Nanobody substitutions against a Tupanvirus PhoU domain-containing protein

Target, the Tupanvirus PhoU domain-containing protein: MSLNKIDLSNEAKLLLSEIFKNEPSKLEIIDKTTNFVLAVISMKKIIQYRNEIKKIIDIENSDNHPSIEAIEIMISIKNILEDLYSHLESIKESNLTKQERSYVKDNIDIIAQVVIVLAIDAIEDKSIINQDVLIKILTFVKVASVIDINMHVKRSFLLCCGSQK

Starting nanobody, numbered sequentially along the chain: QVQLVESGGGSAQPGGSLRLSCAVSGSNFSILKAGWFRQAPGKQRELVARILIVLGSTNYADSVKGRFTISRDNGWNTVYLQSNSLKPEDSAVYYCNVKVVGRTSYLQYDYWGQGTQVTVSS

Nothing here is measured in a lab: every structure and every outcome is a computed prediction.

Round 1 puts Leu32Tyr into the binder, and predicted affinity falls sharply. In CDR1, Leu32 packs against target Leu38 and Ala39, whereas the variant has no reliable pose. This small hydrophobic patch may have little room for a larger ring with a polar tip. The starting design remains the incumbent.

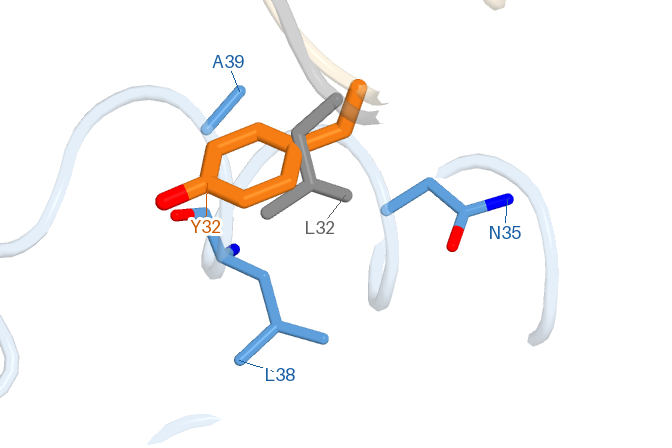
Leu32Tyr laid on the incumbent's pose near target Asn35, Leu38 and Ala39, with the old side chain gray, the new one orange and target residues blue. Here and below, any dashes link polar atoms that lie close in one sampled model; the description keeps to bonds found in a majority of the models.

Round 2 tries Arg103Lys, and the modelled binding outlook is positive. Neither side chain holds a steady target contact from this CDR3 position, and both are positively charged. Elsewhere, binder Gln108 trades packing on target Ser42 for packing on Leu38. The contacts offer no clear reason for the gain. Lys103 joins the incumbent.

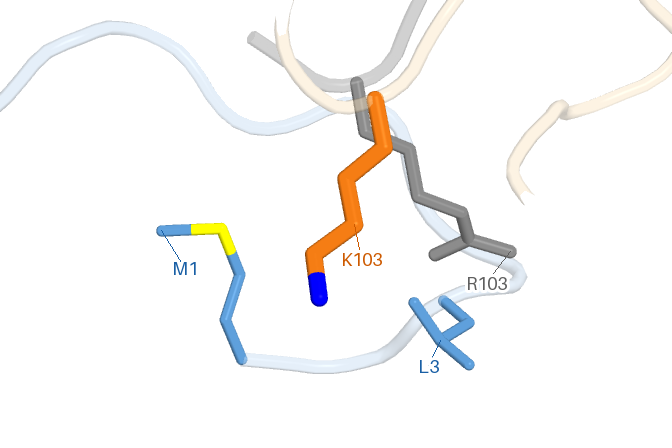
Arg103Lys with target Met1 and Leu3.

In round 3 the binder takes on Leu52Tyr + Lys103Arg, and its predicted engagement is severely impaired. CDR2 Leu52 lies against target Phe36 and Glu100, while the variant cannot be placed with confidence. Restoring Arg103 makes this the starting design with only Tyr52 added, so the lost pose points to tyrosine, perhaps too bulky here. Neither substitution is kept.

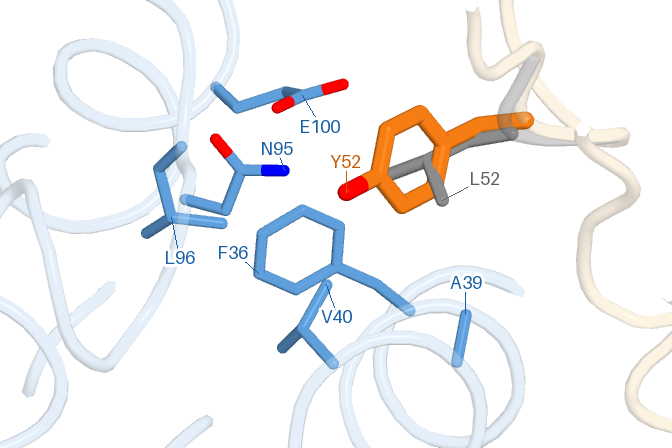
Leu52Tyr laid on the incumbent's pose near target Phe36, Ala39, Val40 and Glu100.

With Lys99Gln in round 4, computed affinity drops steeply. Lys99 in CDR3 hydrogen bonds to the backbone of target Leu38 and Ala39, and no dependable pose survives its replacement. A charged amine suits backbone carbonyl oxygens, which the shorter, neutral glutamine probably serves less well. Lys99 stays.

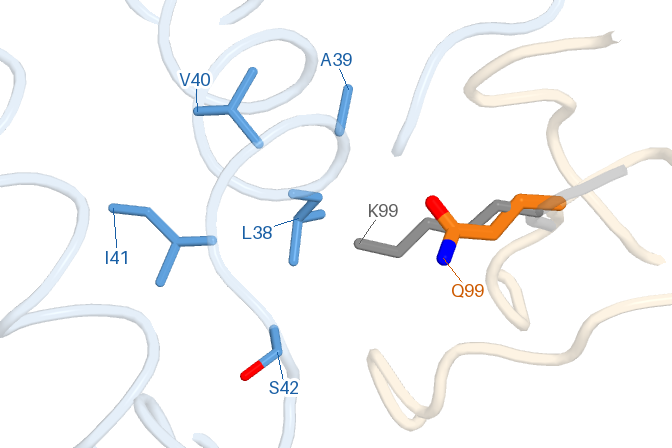
Lys99Gln with target Leu38 through Ser42.

For round 5, Ser30His + Val101Phe + Lys103Trp, the predicted outlook is negative. Binder positions 30 and 103 have no steady contacts beforehand. Now His30 in CDR1 packs on target Asn4, Lys5 and Ile6 and hydrogen bonds to the Lys5 backbone, while Trp103 rests on target Ile6 and Asp7. In CDR3, Phe101 packs on target Leu38 and Met43, where valine only grazes Leu38.

The pose shifts, adding further contacts but separating binder Val54 from target Phe36 and binder Gln108 from target Leu38. The new rings may win their contacts at the expense of the existing fit. The incumbent stands.

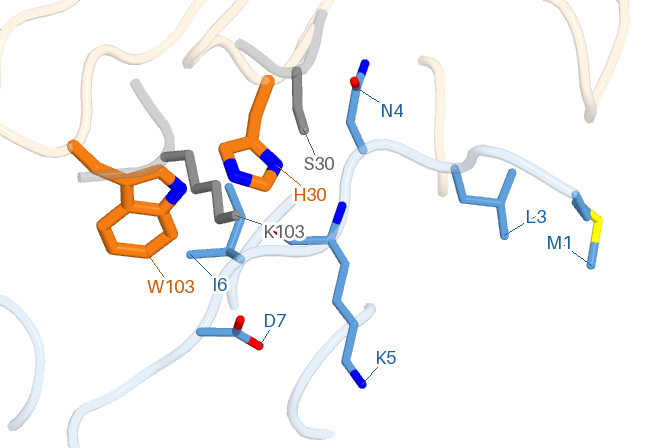
Ser30His and Lys103Trp with target Asn4, Lys5, Ile6 and Asp7.

If the binder takes on Leu55Val + Lys99Thr, as in round 6, engagement is expected to be much weaker. CDR2 Leu55 packs on target Phe36, Glu100 and Tyr103, and binder Lys99 supplies the backbone hydrogen bonds. Both replacements are shorter, and the model finds no convincing pose. Losing Lys99 could be enough, given round 4, so valine cannot be judged separately. Both are dropped.

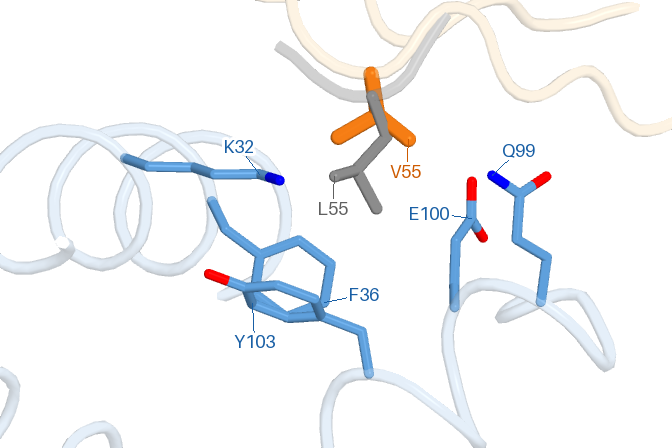
Leu55Val laid on the incumbent's pose near target Phe36, Glu100 and Tyr103.

Round 7 introduces Arg50Lys, and predicted affinity falls a long way. From CDR2, Arg50 forms a salt bridge with target Glu100 and a hydrogen bond to the backbone of target Asn95. Lysine keeps the charge, yet the pose becomes uncertain. Arginine's longer reach and broad guanidinium group are probably needed to serve both partners at once. Arg50 stays.

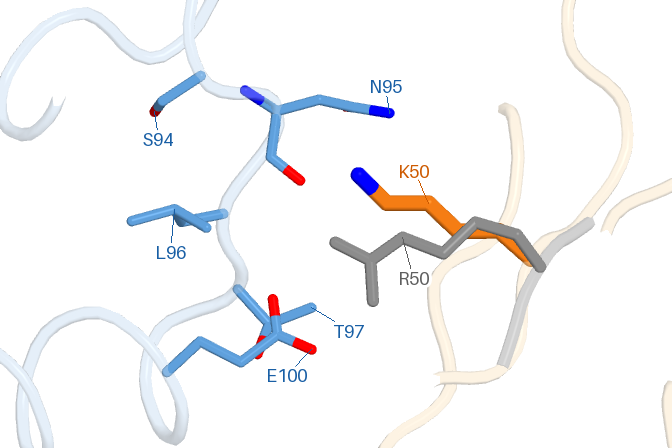
Arg50Lys laid on the incumbent's pose near target Asn95 and Glu100.

Ser57Leu in round 8 has a strongly negative computed outlook. Ser57, also in CDR2, sits against target Glu100 and hydrogen bonds to it. Leucine has no hydroxyl and would put a larger hydrophobic group beside the carboxylate, which may explain why no trustworthy pose emerges. The incumbent is unchanged.

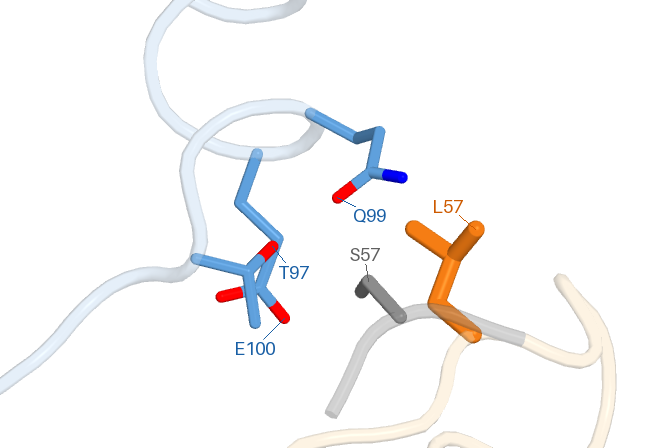
Ser57Leu with target Thr97, Gln99 and Glu100.

Round 9 gives the binder Leu52Asn + Lys103Asn, and modelled engagement is badly impaired, with no reliable placement. Binder Lys103 has no steady contact to lose, whereas Leu52 packs on target Phe36 and Glu100. A polar amide in that packing site is the likelier cause, though the pair is not separated. Neither is carried forward.

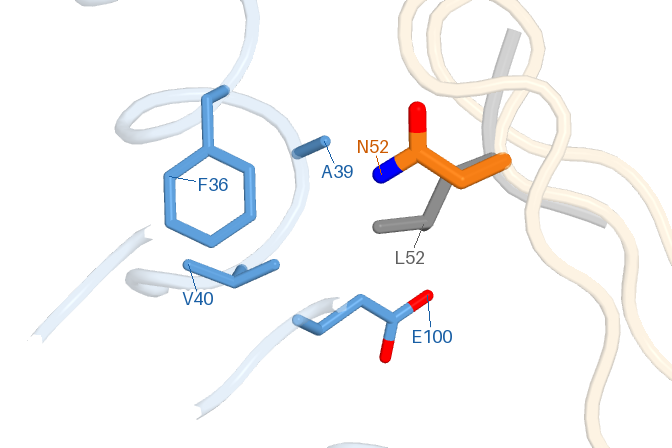
Leu52Asn laid on the incumbent's pose near target Phe36 and Glu100.

When Tyr106Arg goes into CDR3 in round 10, predicted affinity declines sharply. In the incumbent, Tyr106 only brushes target Asp7, Leu8, Met43 and Asp121. Arginine packs on Asp7 and Leu8, hydrogen bonds to the Asp7 backbone and forms a salt bridge with Asp121. These apparently favorable contacts do not explain the loss, and they show that a new salt bridge need not improve a design. Tyr106 stays.

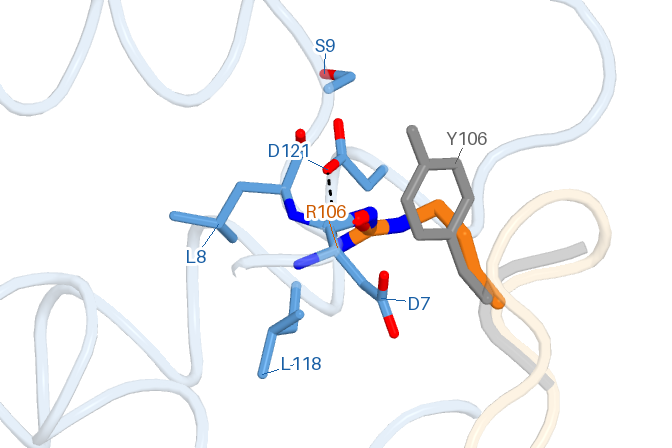
Tyr106Arg with target Asp7, Leu8 and Asp121.

Round 11 pairs Ile31Leu + Leu52Ile, and the predicted outlook is favorable. Position 31 in CDR1 has no steady target contact before or after. Ile52 keeps leucine's packing on target Glu100 but loses that on Phe36. Both swaps preserve size and hydrophobicity while moving a branch, so they may subtly adjust the loops, but the contacts do not account for the gain. Both enter the incumbent, with no way to divide the credit.

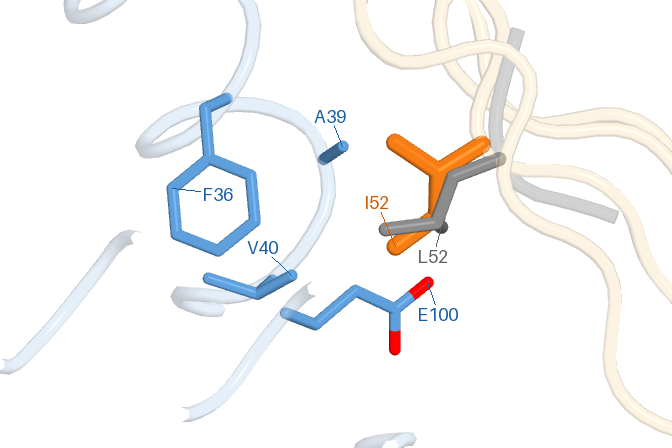
Leu52Ile with target Phe36, Ala39, Val40 and Glu100.

With Ile52Thr + Ser57Phe + Leu107Phe in round 12, engagement is expected to suffer heavily, and the pose is unresolved. Beforehand, binder Ile52 packs on target Glu100, Ser57 hydrogen bonds to it, and CDR3 Leu107 just reaches target Met43. A more polar residue at 52 and a bulky one at 57 echo rounds 9 and 8, so either could be responsible. All are discarded.

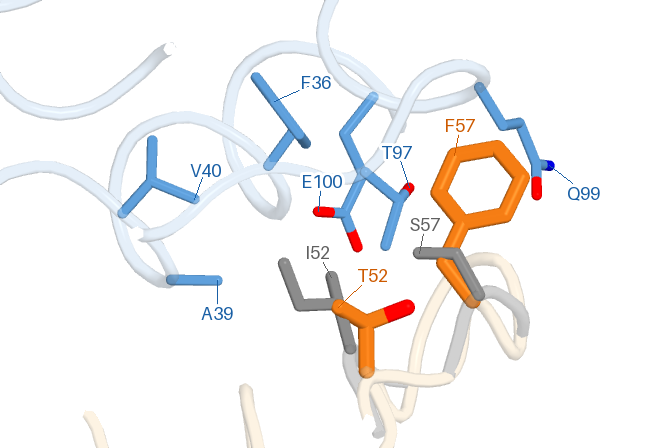
Ser57Phe and Ile52Thr laid on the incumbent's pose near target Phe36, Thr97 and Glu100.

Round 13 puts in Arg50Val + Val54Thr, and computed affinity falls steeply, leaving no credible pose. Valine at 50 cannot reproduce arginine's bonds to target Glu100 and Asn95. Threonine adds a hydroxyl where CDR2 Val54 packs on target Lys32, Asn35 and Phe36. The arginine loss may suffice, so threonine's own effect is unknown. The incumbent holds.

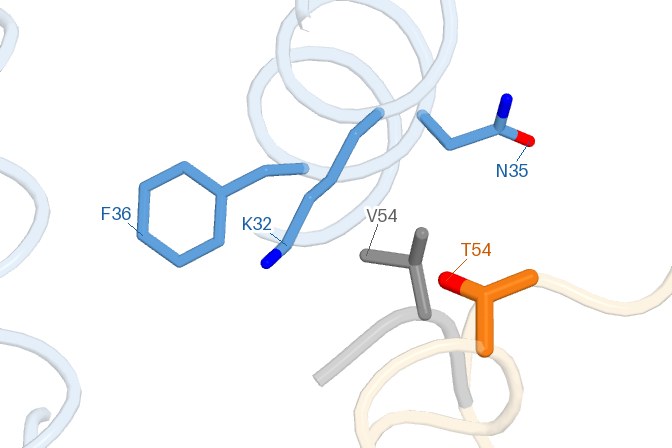
Val54Thr laid on the incumbent's pose near target Lys32, Asn35 and Phe36.

For Arg50His + Asn59Gln in round 14, the modelled outlook is very poor, and the binder has no dependable placement. Histidine is shorter than arginine and mostly neutral, making it an unlikely substitute in the salt bridge to target Glu100. Glutamine lengthens a CDR2 side chain that rests on target Thr97, with an effect that cannot be isolated. Neither is retained.

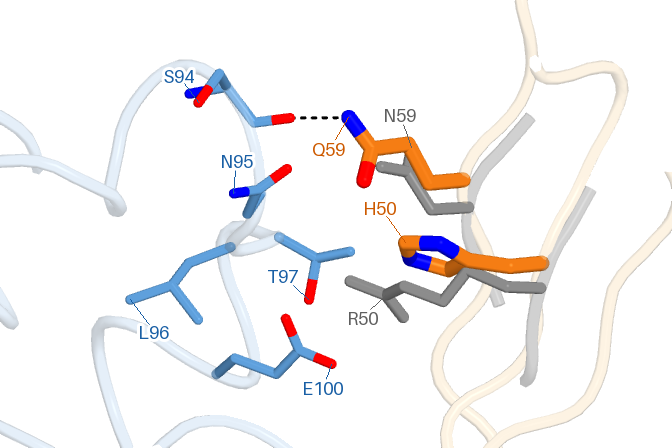
Arg50His and Asn59Gln with target Asn95, Thr97 and Glu100.

In round 15 the binder takes on Lys33Trp + Arg50His + Ser105Arg, and predicted engagement is greatly weakened. In the incumbent, CDR1 Lys33 hydrogen bonds to the backbone of target Ala39, and CDR3 Ser105 lightly touches target Ser9 and Asp121. The variant yields no reliable pose, like every other one lacking Arg50, so it says little about the two accompanying substitutions. All are set aside.

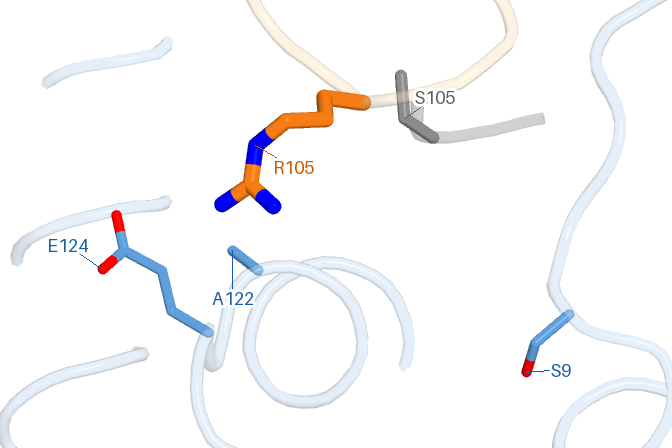
Ser105Arg with target Ser9, Ala122 and Glu124.

With Ser57Gly + Ser105Glu + Tyr106Ile in round 16, predicted affinity drops markedly. Gly57 loses the hydrogen bond to target Glu100, and Glu105 gives up serine's faint contacts. Binder Tyr106, by now packed on target Thr34, Leu38, Leu118 and Asp121, becomes an isoleucine touching Leu8, Leu38 and Leu118.

The pose shifts: binder Gln108 gains target Ser42, but binder Ile52 leaves target Glu100 and binder Val101 leaves target Leu38. A looser hold on Glu100 is a plausible cause, though no single substitution can be blamed. The incumbent stands.

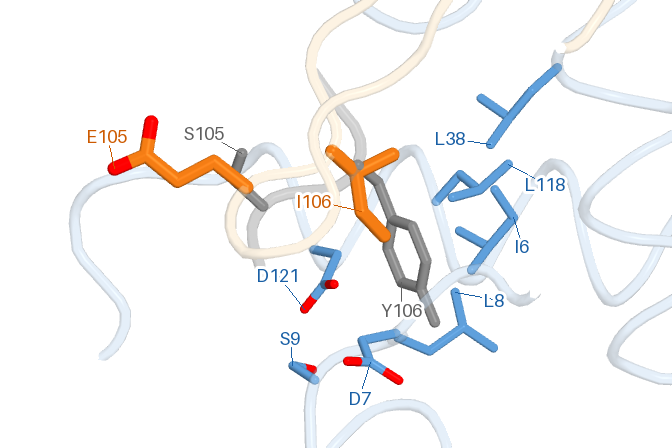
Tyr106Ile and Ser105Glu with target Leu8, Ser9, Leu38, Leu118 and Asp121.

Round 17 combines Val101Ala + Gly102Ser + Leu107Glu in CDR3, and the computed outlook is positive. Ala101 gives up valine's packing on target Leu38. It and Ser102, where glycine had no steady contact, only skim target Ile6. Glu107 meets target Met43 as lightly as leucine does.

The pose moves. Binder Ser30 now hydrogen bonds to the backbone of target Lys5, framework Trp76 packs on that lysine, and binder Leu55 trades target Glu100 for target Lys32. Binder Lys33 loses its bond to target Ala39, and binder Gln108 its packing on target Leu38. The benefit may be indirect, with the altered loop letting the binder settle against the target's N-terminal segment. All three substitutions join the incumbent.

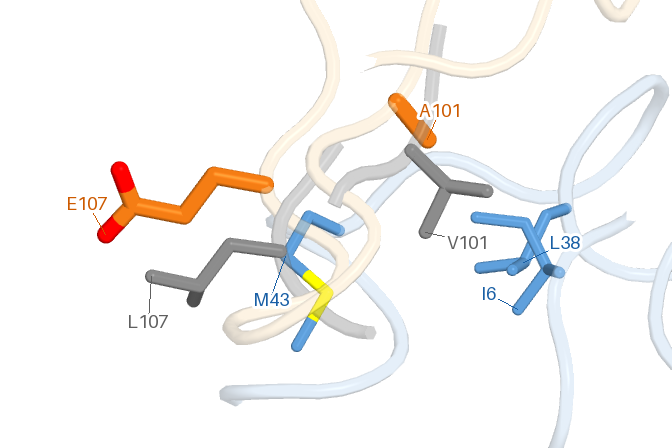
Val101Ala and Leu107Glu with target Ile6, Leu38 and Met43.

Round 18 gives the binder Ile52Met + Val54Phe + Gln108Arg, and engagement is predicted to be strongly impaired. Binder Ile52 is by now back against target Phe36, as is Val54. Both replacements lose that contact, although Phe54 reaches target Asn4. In CDR3, Gln108 hydrogen bonds to the backbone of target Leu38, Ile41 and Met43, and arginine keeps only the first two bonds.

Binder Ser30 and Trp76 also release target Lys5, and binder Asn77 loses a hydrogen bond to target Asn4. The longer or bulkier side chains may jointly disturb a close fit. None is kept.

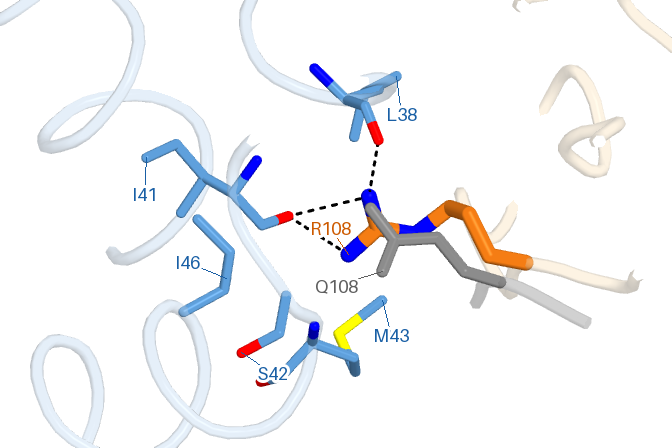
Gln108Arg with target Leu38, Ile41, Ser42 and Met43.

The best design overall is the round 17 incumbent, carrying Ile31Leu + Leu52Ile + Val101Ala + Gly102Ser + Arg103Lys + Leu107Glu. Its interface is modelled with confidence, and it is predicted to bind far better than the starting nanobody.

Final sequence: QVQLVESGGGSAQPGGSLRLSCAVSGSNFSLLKAGWFRQAPGKQRELVARIIIVLGSTNYADSVKGRFTISRDNGWNTVYLQSNSLKPEDSAVYYCNVKVASKTSYEQYDYWGQGTQVTVSS

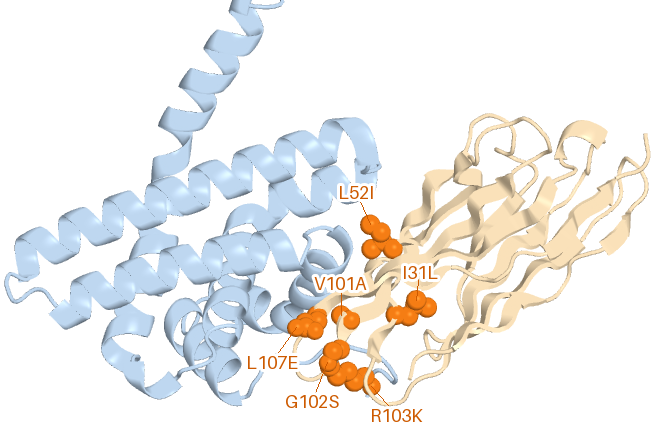
The final complex, with the target pale blue, the binder pale orange and side chains that differ from the start as orange spheres.

The predictions favor a binder that anchors target Glu100 with arginine at 50 and a small hydroxyl side chain at 57, with Asn59 resting on nearby target Thr97. Around target Phe36 they favor aliphatic residues of moderate size: Ile52, Val54 and Leu55. At target Leu38 and Ala39 they favor binder Leu32 for packing and Lys99 for backbone hydrogen bonds, with Gln108 extending those bonds as far as target Met43.

Binder Tyr106 provides an aromatic surface for target Ile6, Leu38, Leu118 and Asp121. Binder Ser30, Trp76, Asn77 and Lys103 complete the interface along target Asn4 to Ile6.

The predicted gains come from conservative swaps and changes at the edge of the interface, mostly tested in groups. The predictions argue against replacing Arg50 or Lys99, removing the hydroxyl at 57, placing tyrosine at 32 or 52, or putting arginine at 106. They also give little reason to add bulk for the sake of extra contacts when the existing fit is disturbed.